The starting design is a 117-residue nanobody modelled against peptide-methionine (S)-S-oxide reductase from Yersinia, where it rests on a patch of surface loops. All structures and outcomes here are computational predictions, and none has been confirmed by experiment.

Target sequence: MDSQMTSSYVWEEIHSFQSVSEFNRFQEWINHQLNNGFIAEIPVAEYYASENFHERWFQKKSGEVWRLVNPDFPFLGYWGPIK

Starting design: QVQLQESGGGLVEAGGSLRLSCLGSGLTSSLKSMGWFRQAPGKEREFVASINLSDGSTNYADSVKGRFTISRDNAKNTVYLQMSSLKPEDTAVYYCAGDTSDYDLVWGQGTQVTVSS

The predicted pose of the binder on its target:
């Protein structure tokens, strides 16, 4: 999450989480979105890299789906749209 | 608890070689794996090479396979990146990273590698 992001409707990809703290703060932001009903968690249908990496999928009200893929060194995680 | 310090960067002509070192200090017994990443200006930080400190297995980015070698000393507190056949596209700040037993990432300060033609 970057400080230039407004409460706008456009999410930005994150290609790496550079610390556990950064990843945990991002997960807290996601959980807040879930708890407020802005997004829904849906089942993972296909894995980003392999099933050995923990992955969660989230659907916006628009129908757009984004994936959160946990860091597992040397992979630094991923947040981005599916397709 | 763990601190990493890179050294060995510098200016080198294309086709040349450099060896980067990453010295771990502090609670180094917590390190499970170590690796090298690099970041060129205006680009995202990218993986270069890693080594698993328990079994010695290594991984490399496709762009460096056959040219770079990651290794460790017998003390296991120091990891090296031997870079050969350097190209201008290898110009970047190189960062050492460590993965600890508490699922915590530690980063060094970075060392500049500049490859001139």
């Amino acid at each position: 999450m970057d400080s230039q992001m407004t409460s706008s409707y456009v999410w930005e990809e994150i290609h790496s989480f550079q610390s556990v703290s950064e990843f945990n703060r991002f997960q807290e932001w996601i959980n807040h979105q879930l708890n407020n009903g802005f997004i829904a968690e849906i089942p993972v249908a296909e894995y980003y890299a392999s099933e050995n990496f923990h992955e969660r999928w989230f659907q916006k009200k628009s129908g757009e789906v984004w994936r959160l893929v946990n860091p597992d060194f040397p992979f630094l995680g991923y947040w981005g749209p599916i397709k | 608890q763990v601190q990493l310090q890179e050294s060995g960067g510098g200016l080198v002509e294309a086709g040349g070689s450099l060896r980067l070192s990453c010295l771990g200090s502090g609670l180094t017994s917590s390190l499970k794996s170590m690796g090298w990443f690099r970041q060129a200006p205006g680009k995202e930080r990218e993986f270069v090479a890693s080594i698993n400190l328990s079994d010695g297995s290594t991984n490399y980015a496709d762009s460096v396979k056959g040219r770079f070698t990651i290794s460790r000393d017998n003390a296991k507190n120091t990891v090296y990146l031997q870079m050969s056949s350097l190209k201008p596209e290898d110009t970047a700040v190189y960062y050492c990273a460590g993965d600890t037993s508490d699922y915590d990432l530690v980063w060094g300060q970075g060392t500049q590698v500049t490859v001139s033609s």

Residues are numbered sequentially along each chain, without an antibody scheme. The interface centres on target F73, which is surrounded by binder S33 from CDR1, F37 from the framework, and A97, D99 and L105 from CDR3. Binder F37, F47 and S50 lie against target P74, and binder F37 and W107 against target L76. Binder W107 also hydrogen-bonds to the backbone of target Q18, while binder E44 meets target H15. Each step edits the current lead, the best design so far, and is compared with it.

## Step 1: Y103→F

The first edit, Y103→F, removes the hydroxyl from a CDR3 tyrosine that only grazes target V20. Predicted binding is stronger, and the variant becomes the current lead. F103 settles among target F17, S19, P71, F73 and L76, a largely nonpolar hollow that probably favours a ring with no hydroxyl to bury.

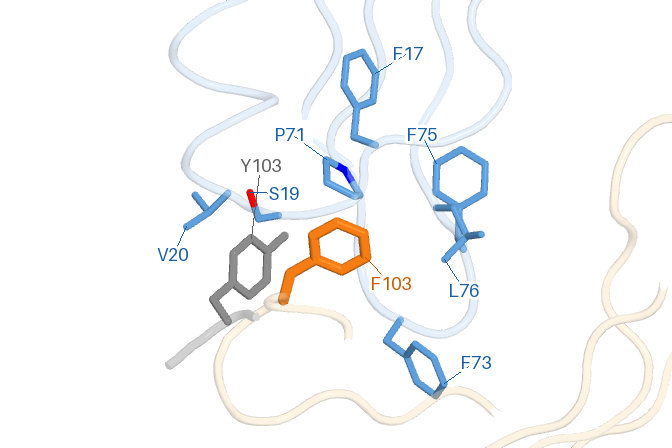
Y103→F near target F17, V20, P71, F73 and L76, with the old side chain in gray overlaid on the new pose, the new one in orange and target residues in blue. The close-ups each come from a single predicted structure, whose polar contacts are dashed; the text goes by what most predictions agree on, which may be fewer bonds.

## Step 2: K32→W

In CDR1, K32→W replaces a lysine that has no stable contact with the target. Predicted affinity decreases sharply, so the lysine stays. The variant cannot be placed reliably on the target, leaving no contacts to explain the loss.

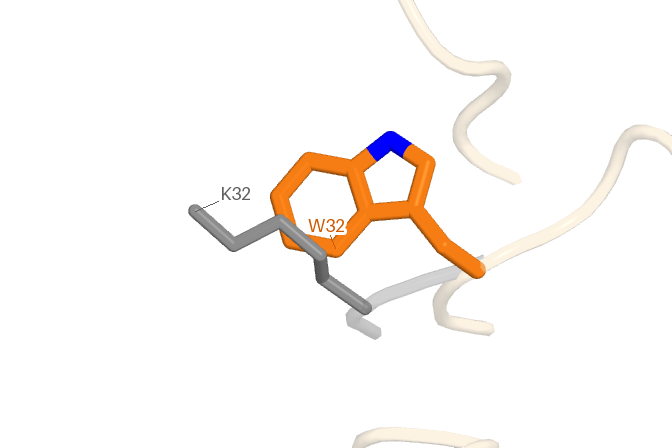
K32→W, with no target residue near enough to draw.

## Step 3: S101→E and D102→E

S101→E and D102→E alter CDR3, where S101 has no lasting contact and D102 just brushes target V20. The pair makes predicted binding stronger and is carried forward. Neither glutamate gains a contact, although binder L105 now reaches target L76. The benefit may be indirect, through the shape of the loop.

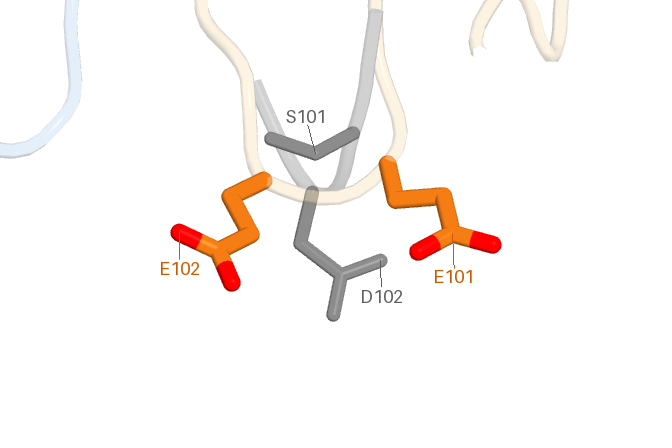
S101→E and D102→E, with no target residue close enough to show.

## Step 4: N59→K and F103→L

N59→K changes a CDR2 residue with no regular partner. F103→L removes a ring that contacts target F17, Q18, S19, P71, F73 and L76, at a position whose backbone hydrogen-bonds to target V20. Predicted binding is much weaker, and both edits are dropped. No dependable pose emerges. Leucine may fill the hollow poorly, though the lysine could also contribute.

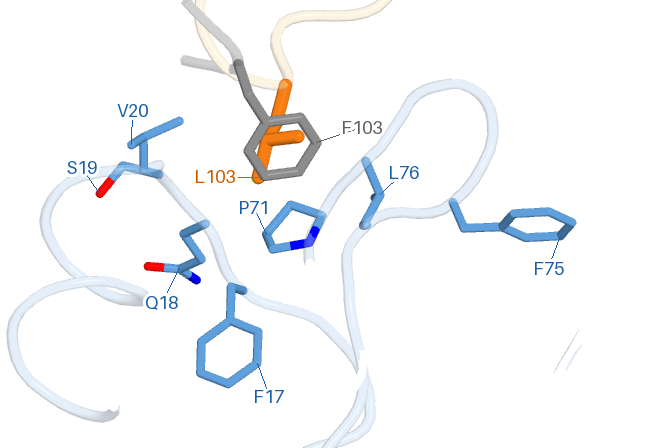
F103→L beside target F17, V20, P71 and L76.

## Step 5: N59→F and F103→Y

N59→F and F103→Y revisit the same unengaged asparagine and the ring in the hollow. Predicted affinity is essentially unchanged, and the current lead stands. F59 grazes target P74, while Y103 keeps most of the ring's contacts and hydrogen-bonds to the backbone of target F17. Tyrosine can thus occupy the hollow, perhaps because that bond offsets the cost of burying a polar group.

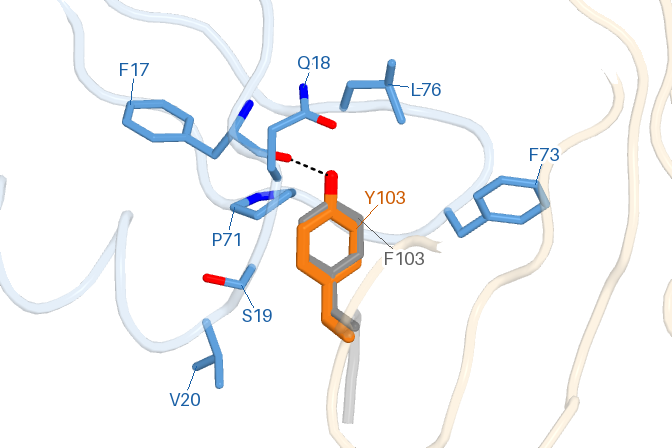
F103→Y among target F17, S19, P71 and F73.

## Step 6: K32→W and D99→L

K32→W, at a lysine still without a partner, is combined with D99→L, at an aspartate lying against target F73. Predicted affinity increases, and both edits enter the current lead.

The pose shifts, with W32 covering target V20 and P71, and L99 meeting target F73 and L76. Binder S50 moves from target P74 to F73, bonding to its backbone, and binder E101 forms a backbone hydrogen bond with target V20. Binder F37 and E44 lose target L76 and H15, respectively. Leucine plausibly suits this nonpolar surface better than a carboxylate does. Given step 2, the tryptophan seems to depend on its context, whether L99, the two glutamates or both.

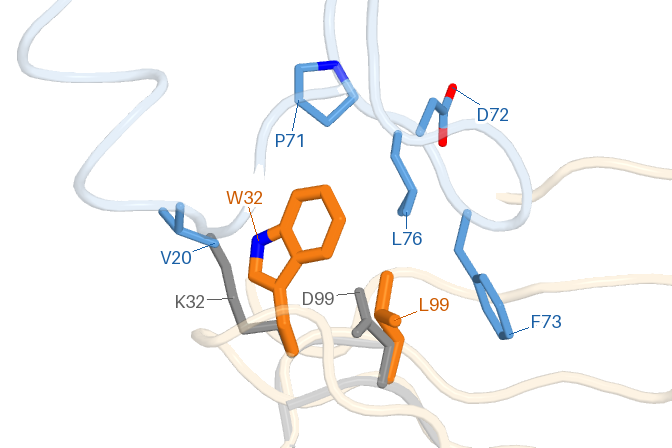
K32→W and D99→L near target V20, P71, F73 and L76, with the old binder overlaid on the new pose.

## Step 7: W32→I and E102→D

W32→I replaces the ring over target V20 and P71, and E102→D shortens a residue that skims target Q18 and S19. With weaker predicted binding, the variant is set aside. I32 reaches only V20, and binder A97 and E101 lose their packing against target F73 and V20, respectively. Isoleucine may be too small to span the patch, although its effect is not isolated.

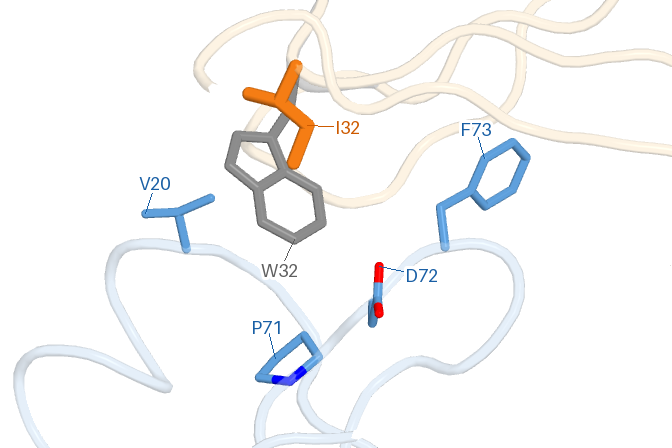
W32→I beside target V20, P71, D72 and F73.

## Step 8: S33→T and M34→F

S33→T and M34→F enlarge two CDR1 residues, the first resting on target F73 and the second scarcely reaching it. A large decrease in predicted affinity follows, and neither is kept. Both positions retain their contacts, but binder L99 loses target L76. Added bulk may disturb the fit around F73.

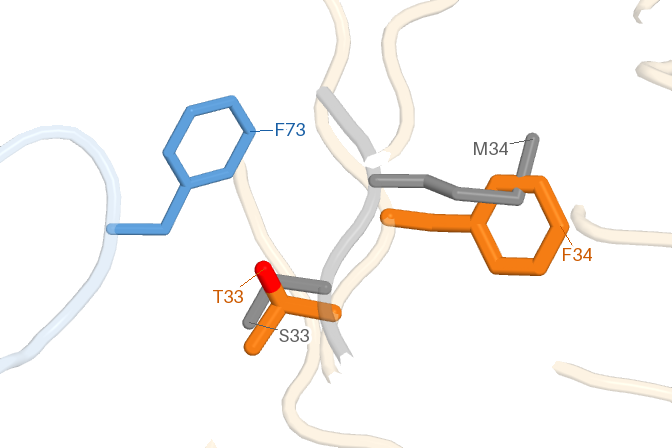
S33→T and M34→F next to target F73.

## Step 9: S33→V

S33→V alone places a branched side chain where serine meets target F73. Predicted binding is far weaker, so serine remains. V33 still touches F73, but binder S50 and A97 no longer pack against it, and binder L99 loses target L76. Branching probably crowds the site, which could also account for the result with the similarly shaped threonine.

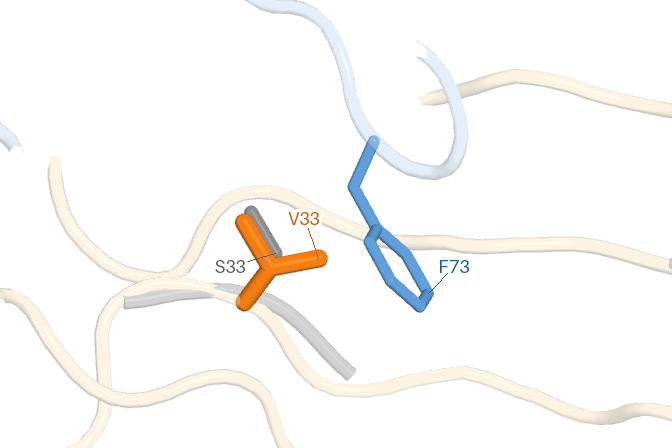
S33→V next to target F73.

## Step 10: M34→L and G35→I

M34→L and G35→I change two residues in marginal contact with target F73. Predicted affinity decreases steeply, and the edits are discarded. Without a trustworthy pose the cause is uncertain, but a side chain at binder position 35 could take up room that F73 needs.

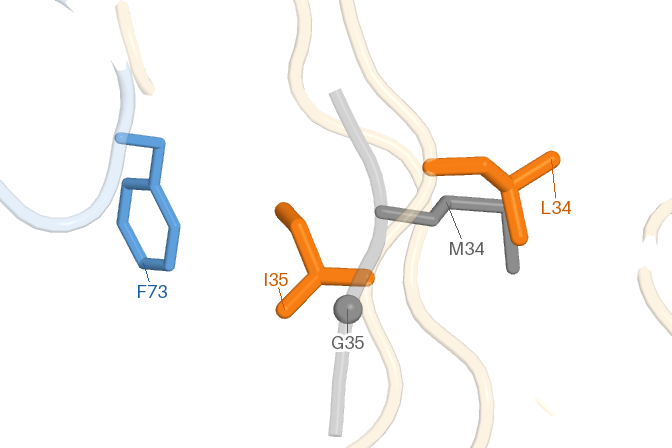
M34→L and G35→I near target F73.

## Step 11: S33→A

S33→A strips the hydroxyl from the serine against target F73. Predicted binding stays about the same, and the current lead keeps serine. Alanine preserves the contact, suggesting that small size matters more here than hydrogen bonding.

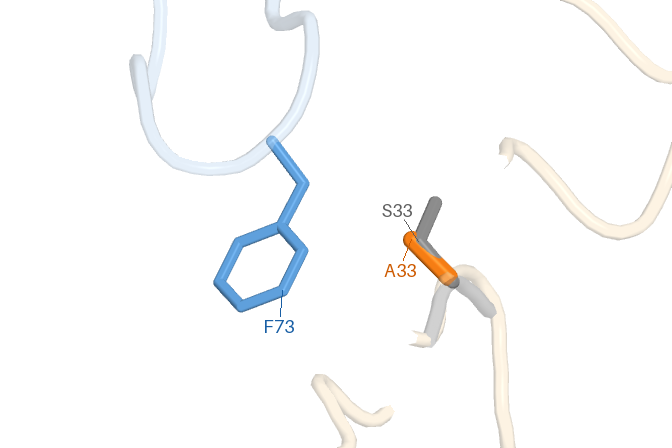
S33→A beside target F73.

## Step 12: S57→R and E102→D

S57→R lengthens a CDR2 residue with no persistent contact, while E102→D trims the glutamate skimming target Q18 and S19. Together they increase predicted affinity, and both are retained. R57 forms a salt bridge with target D72 and a hydrogen bond to the backbone of target N52, whereas D102 remains peripheral. The new charge pair is the likelier cause, though neither edit is tested alone.

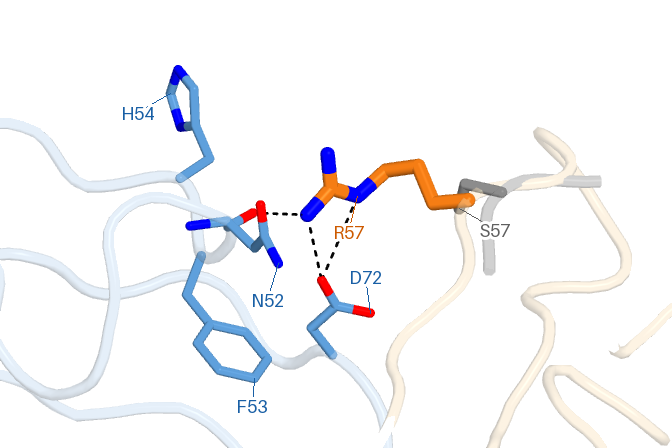
S57→R with target N52, F53, H54 and D72.

## Step 13: S33→G and G35→Y

S33→G removes a side chain resting on target F73, and G35→Y adds a large one where glycine hardly reaches that ring. The result is much weaker predicted binding, leaving the current lead unchanged. No reliable pose is found. Tyrosine may obstruct F73, and glycine at binder position 33 may loosen CDR1.

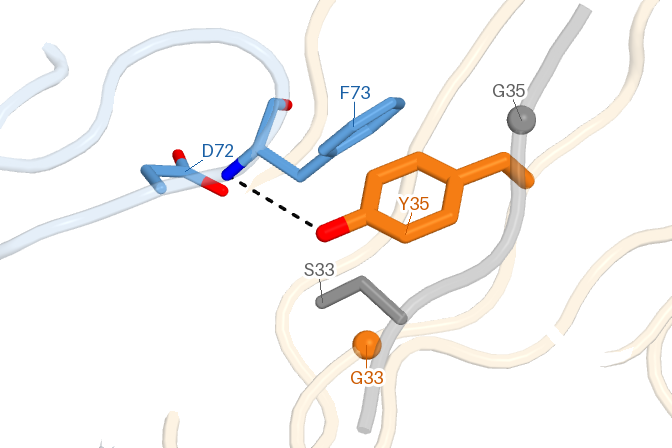
S33→G and G35→Y near target D72 and F73.

## Step 14: S50→K and F103→A

S50→K replaces the serine that touches target F73 and bonds to its backbone. F103→A removes the ring now contacting target F17 through V20, P71 and L76. Predicted affinity decreases greatly, and neither edit survives. The binder's placement becomes uncertain. An emptied hollow or a long, charged side chain beside F73 could each be responsible.

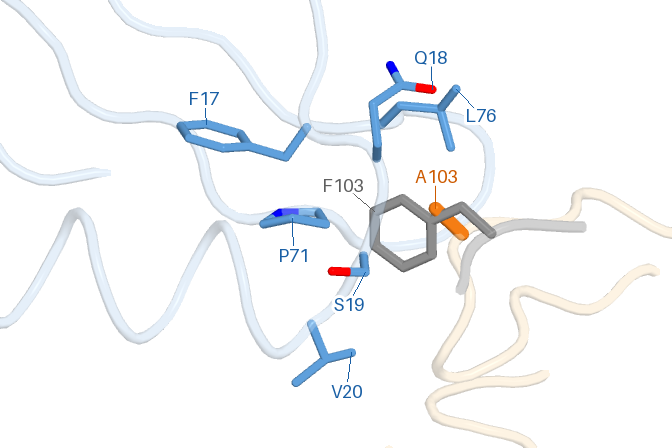
F103→A facing target F17, V20, P71 and L76.

## Step 15: W32→Y and E101→D

W32→Y puts a smaller ring over target V20 and P71, and E101→D shortens a residue that holds V20 by packing and a backbone bond. Predicted binding is weaker, so the pair is not adopted. Y32 touches V20 and hydrogen-bonds to the P71 backbone, while D101 keeps the glutamate's contacts. Binder N59 loses hydrogen bonds that, in the current lead, reach target D72 and the F73 backbone. Those losses and reduced packing on P71 may outweigh the new bond.

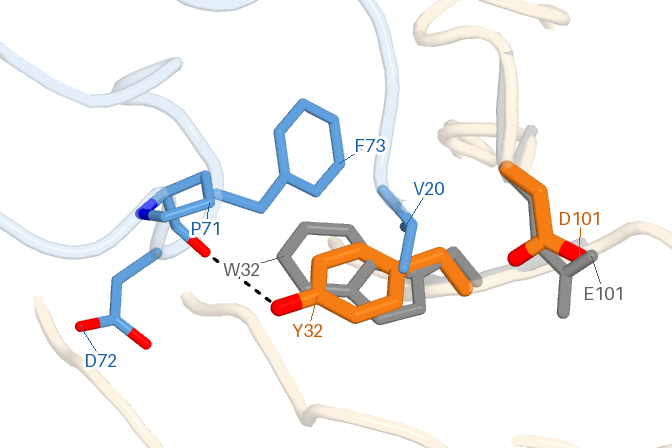
W32→Y and E101→D with target V20, P71, D72 and F73.

## Step 16: S33→N and F103→G

S33→N enlarges the serine against target F73, while F103→G deletes the side chain lodged among target F17, P71 and L76. Predicted affinity shows a large decrease, and both are rejected. The pose is too uncertain to read, but crowding at one site and a cavity at the other would fit earlier steps.

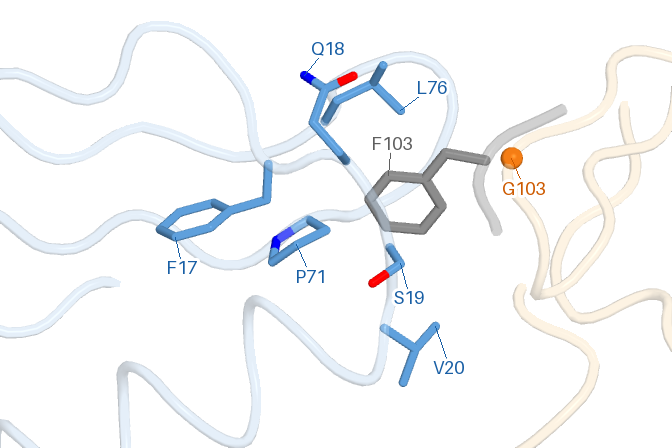
F103→G overlaid on the earlier pose, near target F17, V20, P71 and L76.

## Step 17: W32→K and E101→S

W32→K and E101→S restore the starting residues at two positions that touch target V20, the first also covering target P71. Predicted binding becomes far weaker, and the current lead holds. K32 only brushes V20, S101 keeps the backbone bond without the packing, and binder A97 loses target F73. Side-chain coverage of V20 and P71 therefore appears important in this pose.

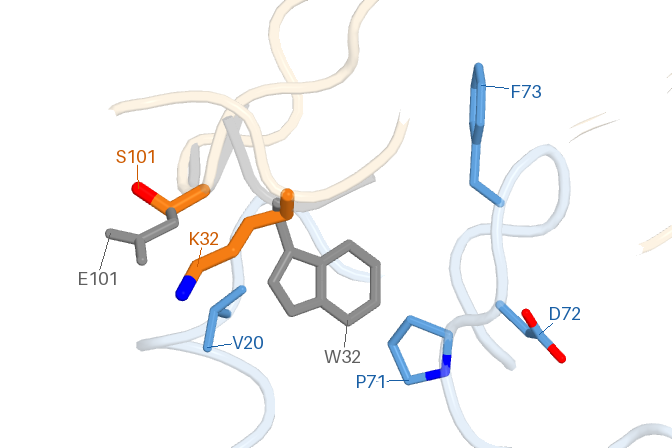
W32→K and E101→S beside target V20, P71, D72 and F73.

## Step 18: E101→T and F103→Y

E101→T alters the residue bonded to target V20, and F103→Y adds a hydroxyl to the ring among target F17, P71 and L76. Predicted affinity decreases, and neither edit is carried forward. Both positions keep their contacts, while binder R57 gains target H54 and binder L99 loses L76. These changes do not clearly explain the result, though the tyrosine here lacks the bond to F17 seen in step 5.

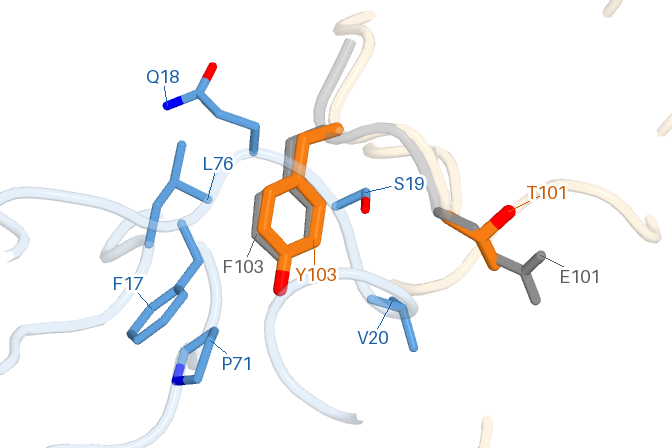
E101→T and F103→Y with target F17, V20, P71 and L76.

## Step 19: G35→L and D102→Q

G35→L adds bulk at the glycine bordering target F73, and D102→Q neutralises a residue lightly touching target Q18 and S19. Much weaker predicted binding rules out the pair. No pose can be trusted, as with every variant enlarging binder position 35, which suggests a lack of space there, although each carries a second edit.

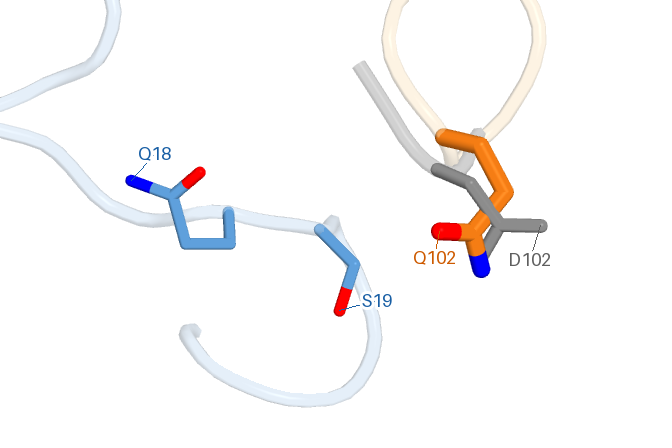
D102→Q near target Q18 and S19.

## What the target asks of a binder

The best design overall is the lead from step 12: QVQLQESGGGLVEAGGSLRLSCLGSGLTSSLWSMGWFRQAPGKEREFVASINLSDGRTNYADSVKGRFTISRDNAKNTVYLQMSSLKPEDTAVYYCAGLTEDFDLVWGQGTQVTVSS

It carries K32→W, S57→R, D99→L, S101→E and Y103→F, with position 102 back at aspartate. Its predicted binding is far stronger than that of the starting design, and its interface is modelled with moderate confidence.

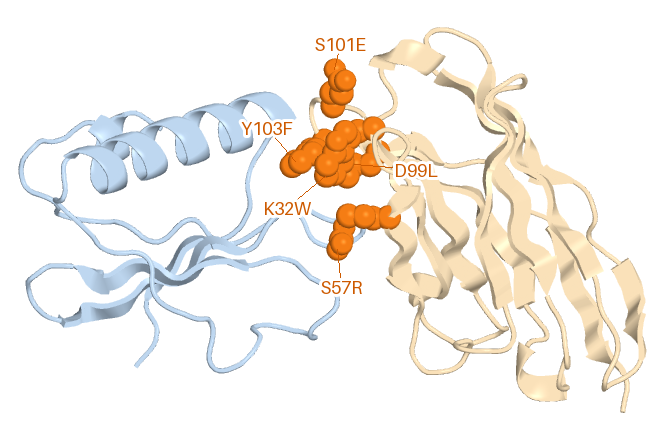
The final complex, with the target in pale blue, the binder in pale orange and side chains that differ from the start as orange spheres.

The predictions favour a close, mostly nonpolar enclosure for target F73 and P74, built from binder S33, F37, F47, S50, A97, L99 and L105. Position 33 does best with serine or alanine, and position 35 is best left as glycine. Beside this enclosure, the hollow lined by target F17, P71 and L76 favours an aromatic ring at binder position 103, with phenylalanine more dependable than tyrosine. Target V20 and P71 are best covered by tryptophan at binder position 32, a preference seen only in leads that also carry L99 and E101.

Polar contacts lie around this core. Binder R57 and N59 engage target D72, and binder E101 holds target V20 through packing and a backbone bond, while position 102 makes little contact. The changes to avoid are branching at binder position 33, bulk at 35, loss of the ring at 103 and a smaller residue in place of the established W32. Only the first of these is shown by a single edit, and the others are inferred from paired edits that consistently weaken predicted binding.